Interviewer: How does a nanobody grip a largely helical surface where acids and arginines crowd around a few nonpolar side chains? That is the problem posed by this LuxR family transcriptional regulator from Gordonia.

The target sequence: MTNAIVREHYSSPVLSDREVDVLVRWVADRPMREIARDLFITDATVRTHLVRIRGKYRAAGRPATTKIALLVRAIEDGYTTINEIAASVGRANAPAAQPCDGAVRRPGRLAG

The starting nanobody: EVQLVESGGGLVQAGGSLRLSCVASGIELFLQEMAWYRQPPGNERDWVATIKHRRIEYADSVKGRFTVSRDNAKNTLYLQMNSLEPEDTATYYCWDKNSKIWGQGTLVTVSS

This is the structural model for those sequences.
């Protein structure tokens, strides 16, 4: 019962392409300013999309007011997967070749 | 900074298979609208395939022979090319529509 019948009972609201772009970035925990920059819109427009997304889920009887609740909805409706989010979290937590506290000057003095 | 680096090109006999990779940095691939393009020698760059969210579209000339996939843990986009023909000879590029960044390309040569 995980097929069409289950999906019909938990049908996603009809999200526009732009709303999906905002949703998947939001639940991937991207800051609002970064979402706005990546999509070439304003912070205010991002916020408006999030309000509309939440409104659509509430109208469908599946309210989602917190980021975690929206993440669950996005996974349930196939807009993203737990594996995609896990990979993104893994990269954010992975030790990168981080600067040695400083800028591009090297000197073993001091570093960067 | 967004970087895309293709690899996996080479010489292959007609009827053969090859898998191209596009390793991304500075972006999360699953958030982007990504595409594969190819430029045959002496010709213009032609669209091959696009992946956005969970939708994948292919040019008619490659449908059924080429498959796009993504490994989010490695932040890598793949193009699996089967049943290769001499007309598939080209430099293959990955492209991120959101950042407008192209990779440097990887050459595929299909011999008779």

Designer: It has to match both charge and shape. Nothing here is assayed; the structures and all effects on binding are model predictions. Numbering runs sequentially along each chain, not by an antibody scheme. Every replacement is in the binder, and each trial is compared with the parent, the best design so far.

Interviewer: Take R54G, in CDR2. The arginine rests against the target's G78 and hydrogen-bonds to its backbone. Does the variant retain less affinity?

Designer: No, it is predicted to retain about the same, so the parent stays. Glycine only grazes the target's G78 and Y79, while the binder's K52 switches its salt bridge from target D21 to D17. The arginine's contacts look dispensable.

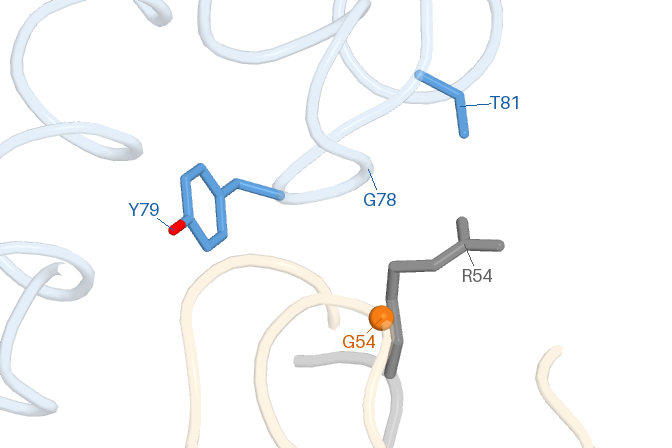
R54G near target G78 and Y79, with the old side chain gray, the new one orange and target residues blue. Each close-up shows one of several predicted models, with close polar atoms joined by dashes; some don't hold up in repeat predictions, and the text doesn't count them.

Interviewer: Next come F30L and L31Q in CDR1, with R54I. F30 lies against the target's E84, I85 and S88; L31 meets its V24, R25 and R30. Would binding be unaffected?

Designer: No, predicted binding would drop sharply, with no reliable docking. Since R54 seems expendable, I suspect lost nonpolar packing in CDR1.

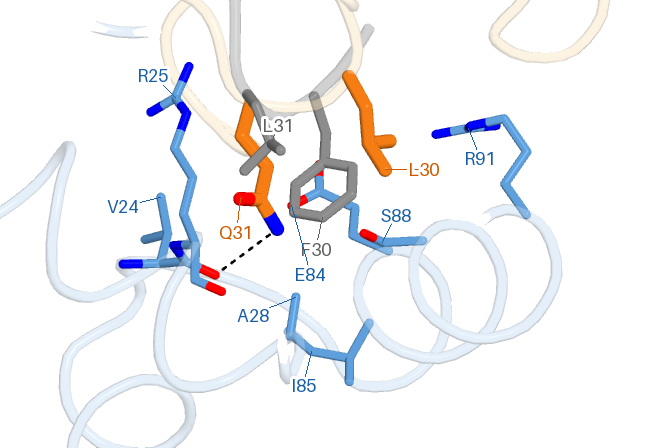
L31Q and F30L near target V24, R25, E84 and I85.

Interviewer: E28Q, K52Y and R54Y remove charges. E28 pairs with the target's R91, K52 with its D21, and R54 touches its G78. Is binding tighter?

Designer: No, it is modelled as far weaker, with no dependable pose. Losing the salt bridges may be responsible, as may the tyrosines' bulk.

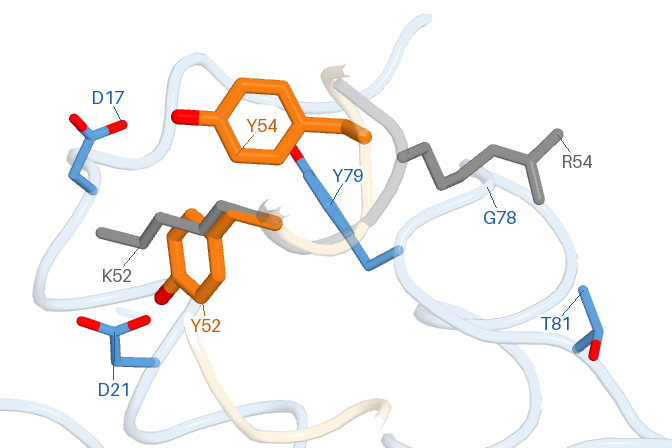
R54Y and K52Y, overlaid on the parent's pose, near target D21 and G78.

Interviewer: I27R in CDR1 and S99N in CDR3 replace residues with no steady target contact. Does this variant retain less affinity?

Designer: No, it is predicted to hold much more, and becomes the parent. R27 forms salt bridges with the target's E34 and D38, despite the like charge of target R37 nearby. N99 only brushes target D38, but the binder's N98 now hydrogen-bonds to that residue's backbone. Charge pairing is the likely gain, though the replacements arrive together.

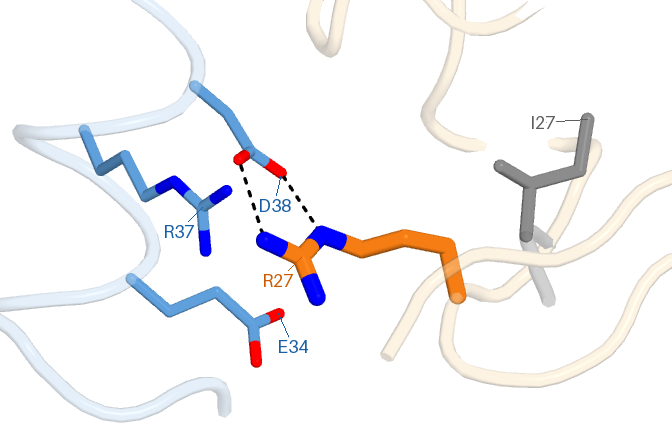
I27R near target E34, R37 and D38.

Interviewer: Now R27T, E28R and F30Y. R27 pairs with those acids, E28 with the target's R91, and F30 touches its E84. Would binding be unaffected?

Designer: No, computed binding would fall steeply, leaving the pose uncertain. Threonine cannot form salt bridges, and arginine at 28 would plausibly repel target R91. The tyrosine cannot be judged separately.

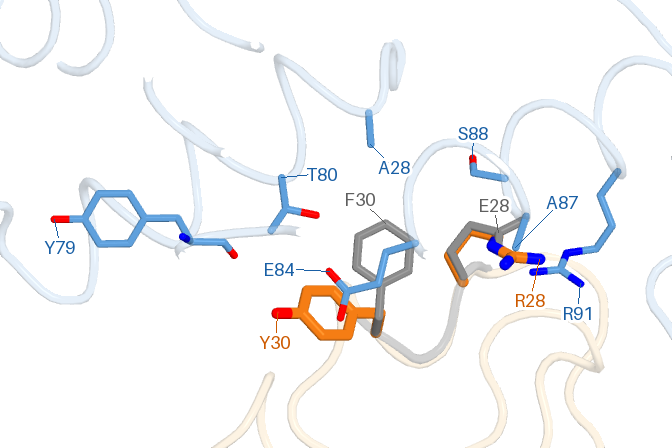
F30Y and E28R, overlaid on the parent's pose, near target E84 and R91.

Interviewer: What about R55V in CDR2 and K97P in CDR3? The old residues just skim the target's D17 and F40, respectively. Is binding tighter?

Designer: No, it is predicted to be far weaker, with no clear placement. Such faint contacts don't explain that; proline may distort CDR3.

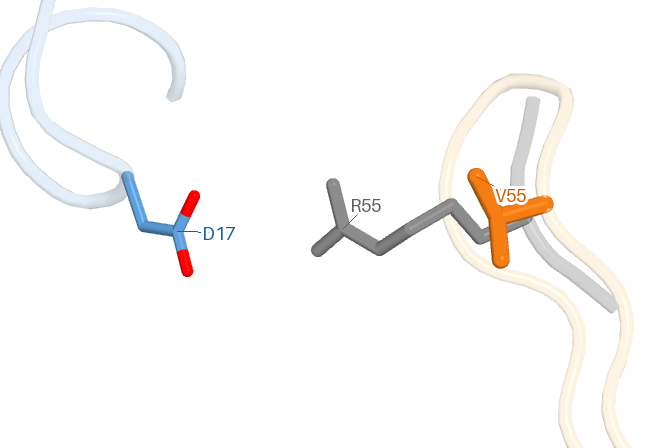
R55V, overlaid on the parent's pose, near target D17.

Interviewer: G26Q changes a CDR1 glycine with no steady contact, and R55K changes that arginine near the target's D17. Is less affinity retained?

Designer: Yes, far less in the prediction, and no pose is trustworthy. The contacts offer no explanation, though the loop may need glycine's backbone freedom.

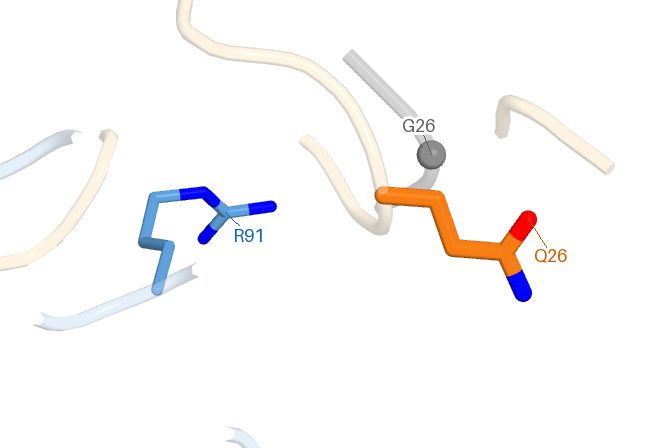
G26Q near target R91.

Interviewer: Consider L29V, F30Y and R54K. L29 has no steady contact, while in this parent F30 touches the target's E84 and R54 forms a salt bridge with it. Would binding be unaffected?

Designer: No, predicted binding would rise, and all three carry forward. Y30 still lies against target E84, V29 makes no steady contact, and K54 grazes target G78. Both position 54 and the binder's R70 lose their salt bridges to that glutamate, so the contacts don't explain the gain.

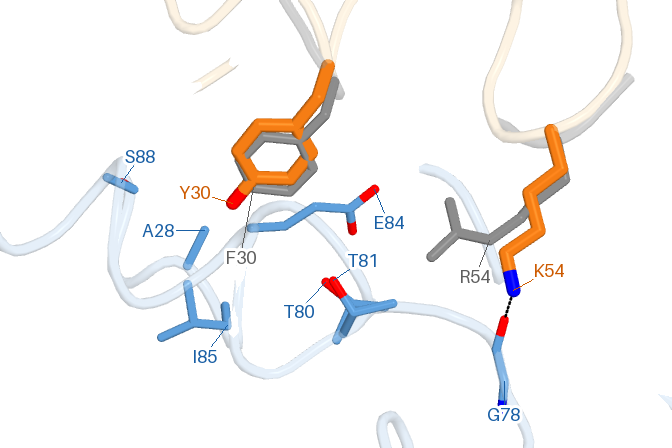
F30Y and R54K near target G78 and E84.

Interviewer: Then L31Y alone. The leucine nestles against the target's V24, R25, A28 and R30, and its backbone hydrogen-bonds to that R25. Does tyrosine bind more tightly?

Designer: No, modelled binding is far weaker, with no settled pose. The ring is probably too bulky for this spot.

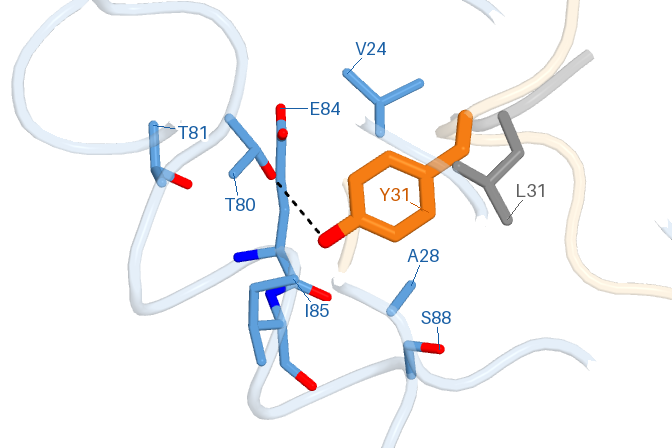
L31Y near target V24 and A28.

Interviewer: L31A shrinks that leucine, and N98P replaces the asparagine bonded to the target's D38 backbone. Is less affinity retained?

Designer: Yes, much less is expected, and docking is unreliable. Alanine could leave a gap, and proline cannot donate a hydrogen bond; either might suffice.

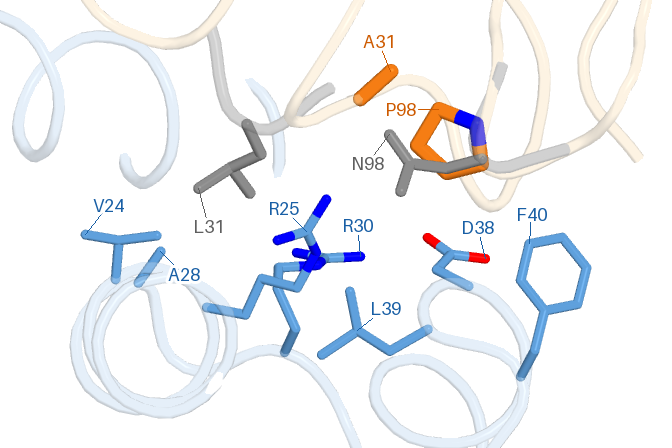
L31A and N98P, overlaid on the parent's pose, near target V24, R25 and D38.

Interviewer: L31W keeps a hydrophobic side chain against the target's V24 and A28. Would binding be unaffected?

Designer: No, it would drop heavily in the model, which finds no convincing pose. Hydrophobicity alone seems insufficient; shape apparently matters too.

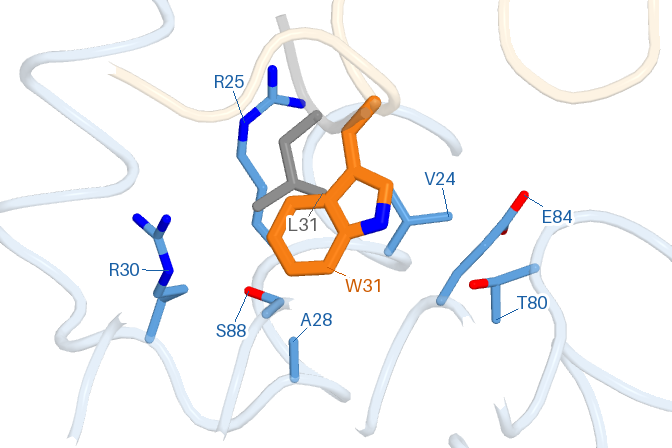
L31W near target V24, R25 and A28.

Interviewer: Y30L, L31T and Q32N change neighbours that touch the target's E84, touch its V24 patch and hydrogen-bond to its R25, respectively. Is binding tighter?

Designer: No, it is computed to be far weaker, without a reliable pose. Each side chain shrinks, so the loop may no longer fill the surface.

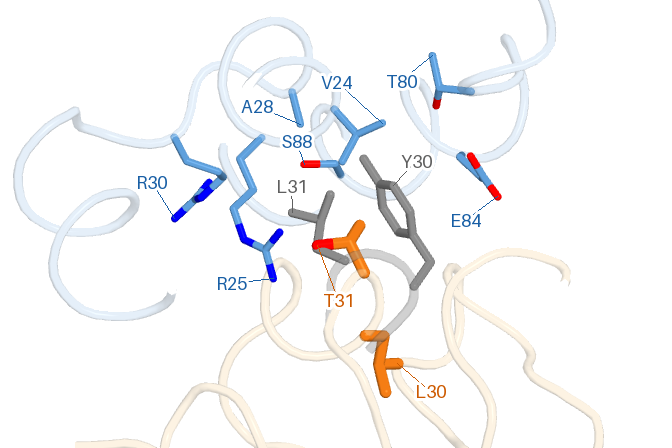
L31T and Y30L, overlaid on the parent's pose, near target V24, R25 and E84.

Interviewer: And Y30F, L31S and N98V, where the old residues meet the target's E84, V24 patch and D38? Is less affinity retained?

Designer: Yes, far less is predicted, and the placement is uncertain. Earlier parents dock with phenylalanine at 30, so I suspect the small, polar serine or the loss of asparagine's hydrogen bond.

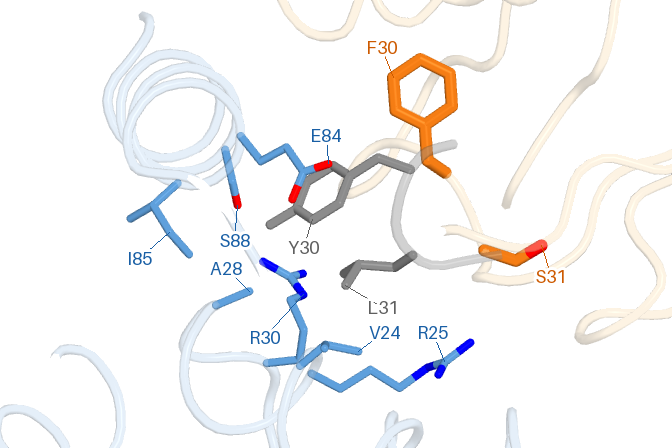
L31S and Y30F, overlaid on the parent's pose, near target V24, R25 and E84.

Interviewer: L31E puts an acid where leucine touches the target's R25 and R30. Would binding be unaffected?

Designer: No, predicted binding would fall sharply, with no credible pose. Those arginines apparently cannot compensate for placing a charge against the target's nonpolar V24 and A28.

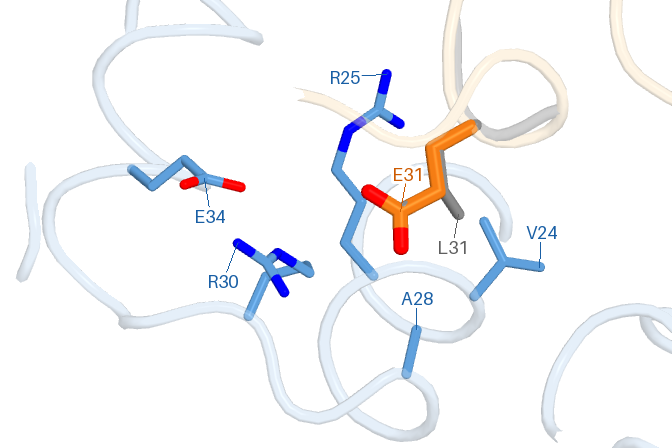
L31E near target V24, R25, A28 and R30.

Interviewer: Next are R27I, E28D and R55N. R27 pairs with the target's E34 and D38, E28 with its R91, and R55 now has no steady contact. Is binding tighter?

Designer: No, it is modelled as far weaker. D28 forms salt bridges with the target's R30 and R91, but I27 merely grazes that R91, and N55 has no steady partner. Losing the arginine's salt bridges is the likeliest cost.

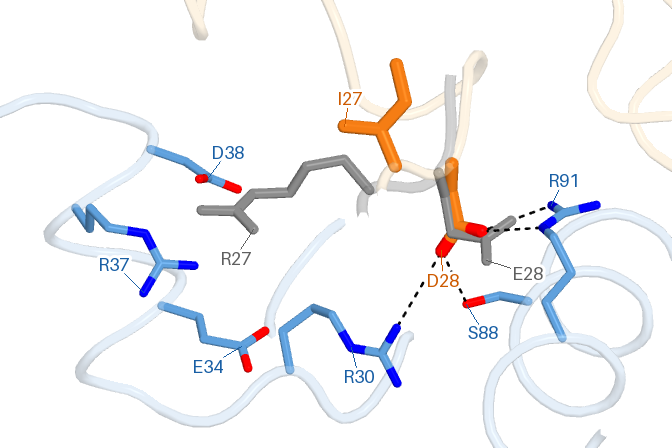
E28D and R27I near target R30, E34, D38 and R91.

Interviewer: H53R changes a CDR2 histidine that has no steady contact in this parent. Is less affinity retained?

Designer: No, the variant is predicted to hold more, and becomes the parent. R53 lies against the target's V20, and the binder's N99 gains a hydrogen bond to target D38. Arginine's long hydrocarbon stem may supply the reach, since no new salt bridge appears.

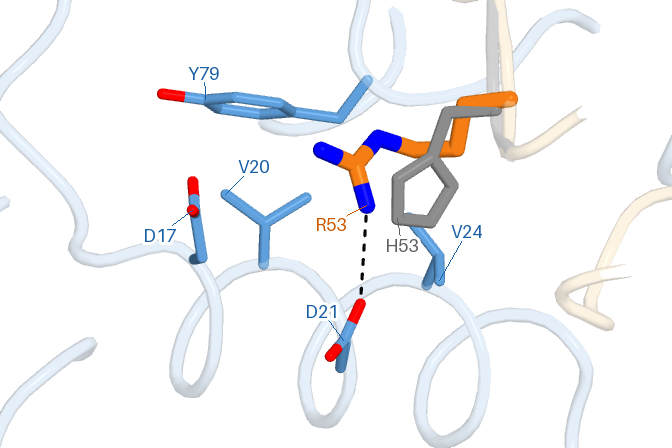
H53R near target D17, V20 and D21.

Interviewer: R27A alone removes the side chain paired with the target's E34 and D38. Would binding be unaffected?

Designer: No, computed binding would drop. Alanine makes no steady contact, and the binder's N99 loses its bond to target D38. This isolates the arginine's contribution, most likely charge pairing.

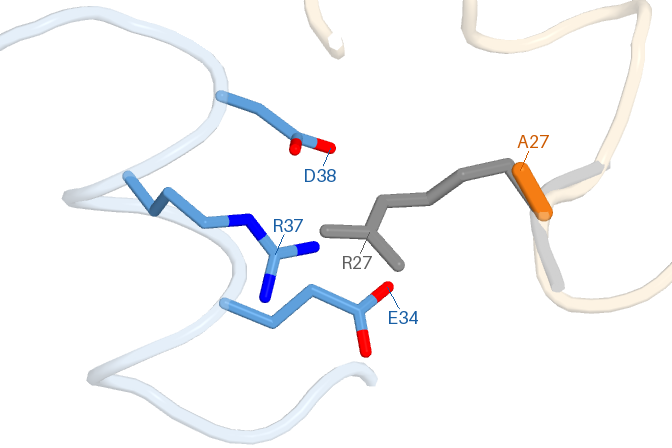
R27A near target E34, R37 and D38.

Interviewer: Take R27I, Y30F and K54R together. R27 holds those same acids, Y30 touches the target's E84, and K54 has no steady contact. Is binding tighter?

Designer: No, predicted binding is far weaker. F30 still touches target E84 and R54 hydrogen-bonds to the target's G78 backbone, but I27 finds no steady partner. The missing salt bridges probably matter, though the other reversions may contribute.

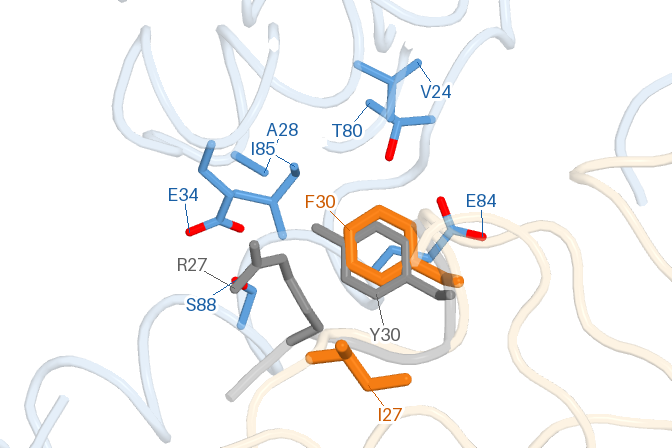
Y30F and R27I near target E34 and E84.

Interviewer: Which design comes out best?

Designer: The one carrying I27R, L29V, F30Y, H53R, R54K and S99N. It is predicted to bind far better than the start, with a confidently modelled interface.

Its sequence: EVQLVESGGGLVQAGGSLRLSCVASGREVYLQEMAWYRQPPGNERDWVATIKRKRIEYADSVKGRFTVSRDNAKNTLYLQMNSLEPEDTATYYCWDKNNKIWGQGTLVTVSS

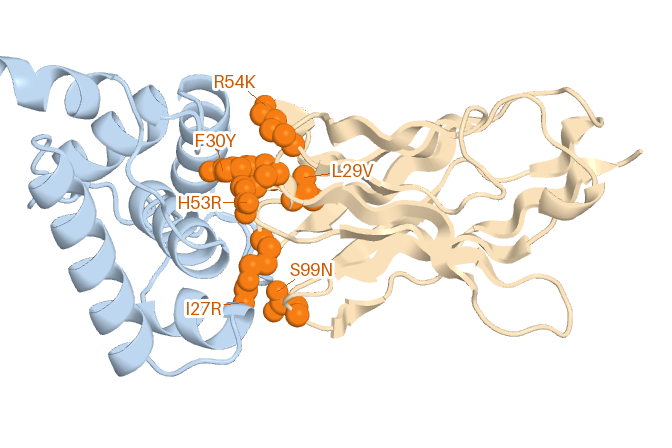
The final complex, target pale blue and binder pale orange, with side chains that differ from the start as orange spheres.

Interviewer: So what does this target want from a binder?

Designer: The predictions favor an interface centred on CDR1: arginine at 27 for the target's E34 and D38, leucine at 31 for its V24 patch, and, less certainly, an acid at 28 for its R91 and an aromatic ring at 30 against its E84. Arginine at 53, reaching target V20, also helps.

Supporting contacts, not tested singly, join the binder's Q32 to target R25, K52 to target D21, N98 and N99 to target D38, and framework N72, A73 and N75 to target R91. Position 54 looks tolerant.

The predictions argue against removing the arginine at 27 or putting a large ring or an acid at 31. Small or polar residues at 31, a positive charge at 28 and prolines in CDR3 also look unfavorable, though those appear only in combinations.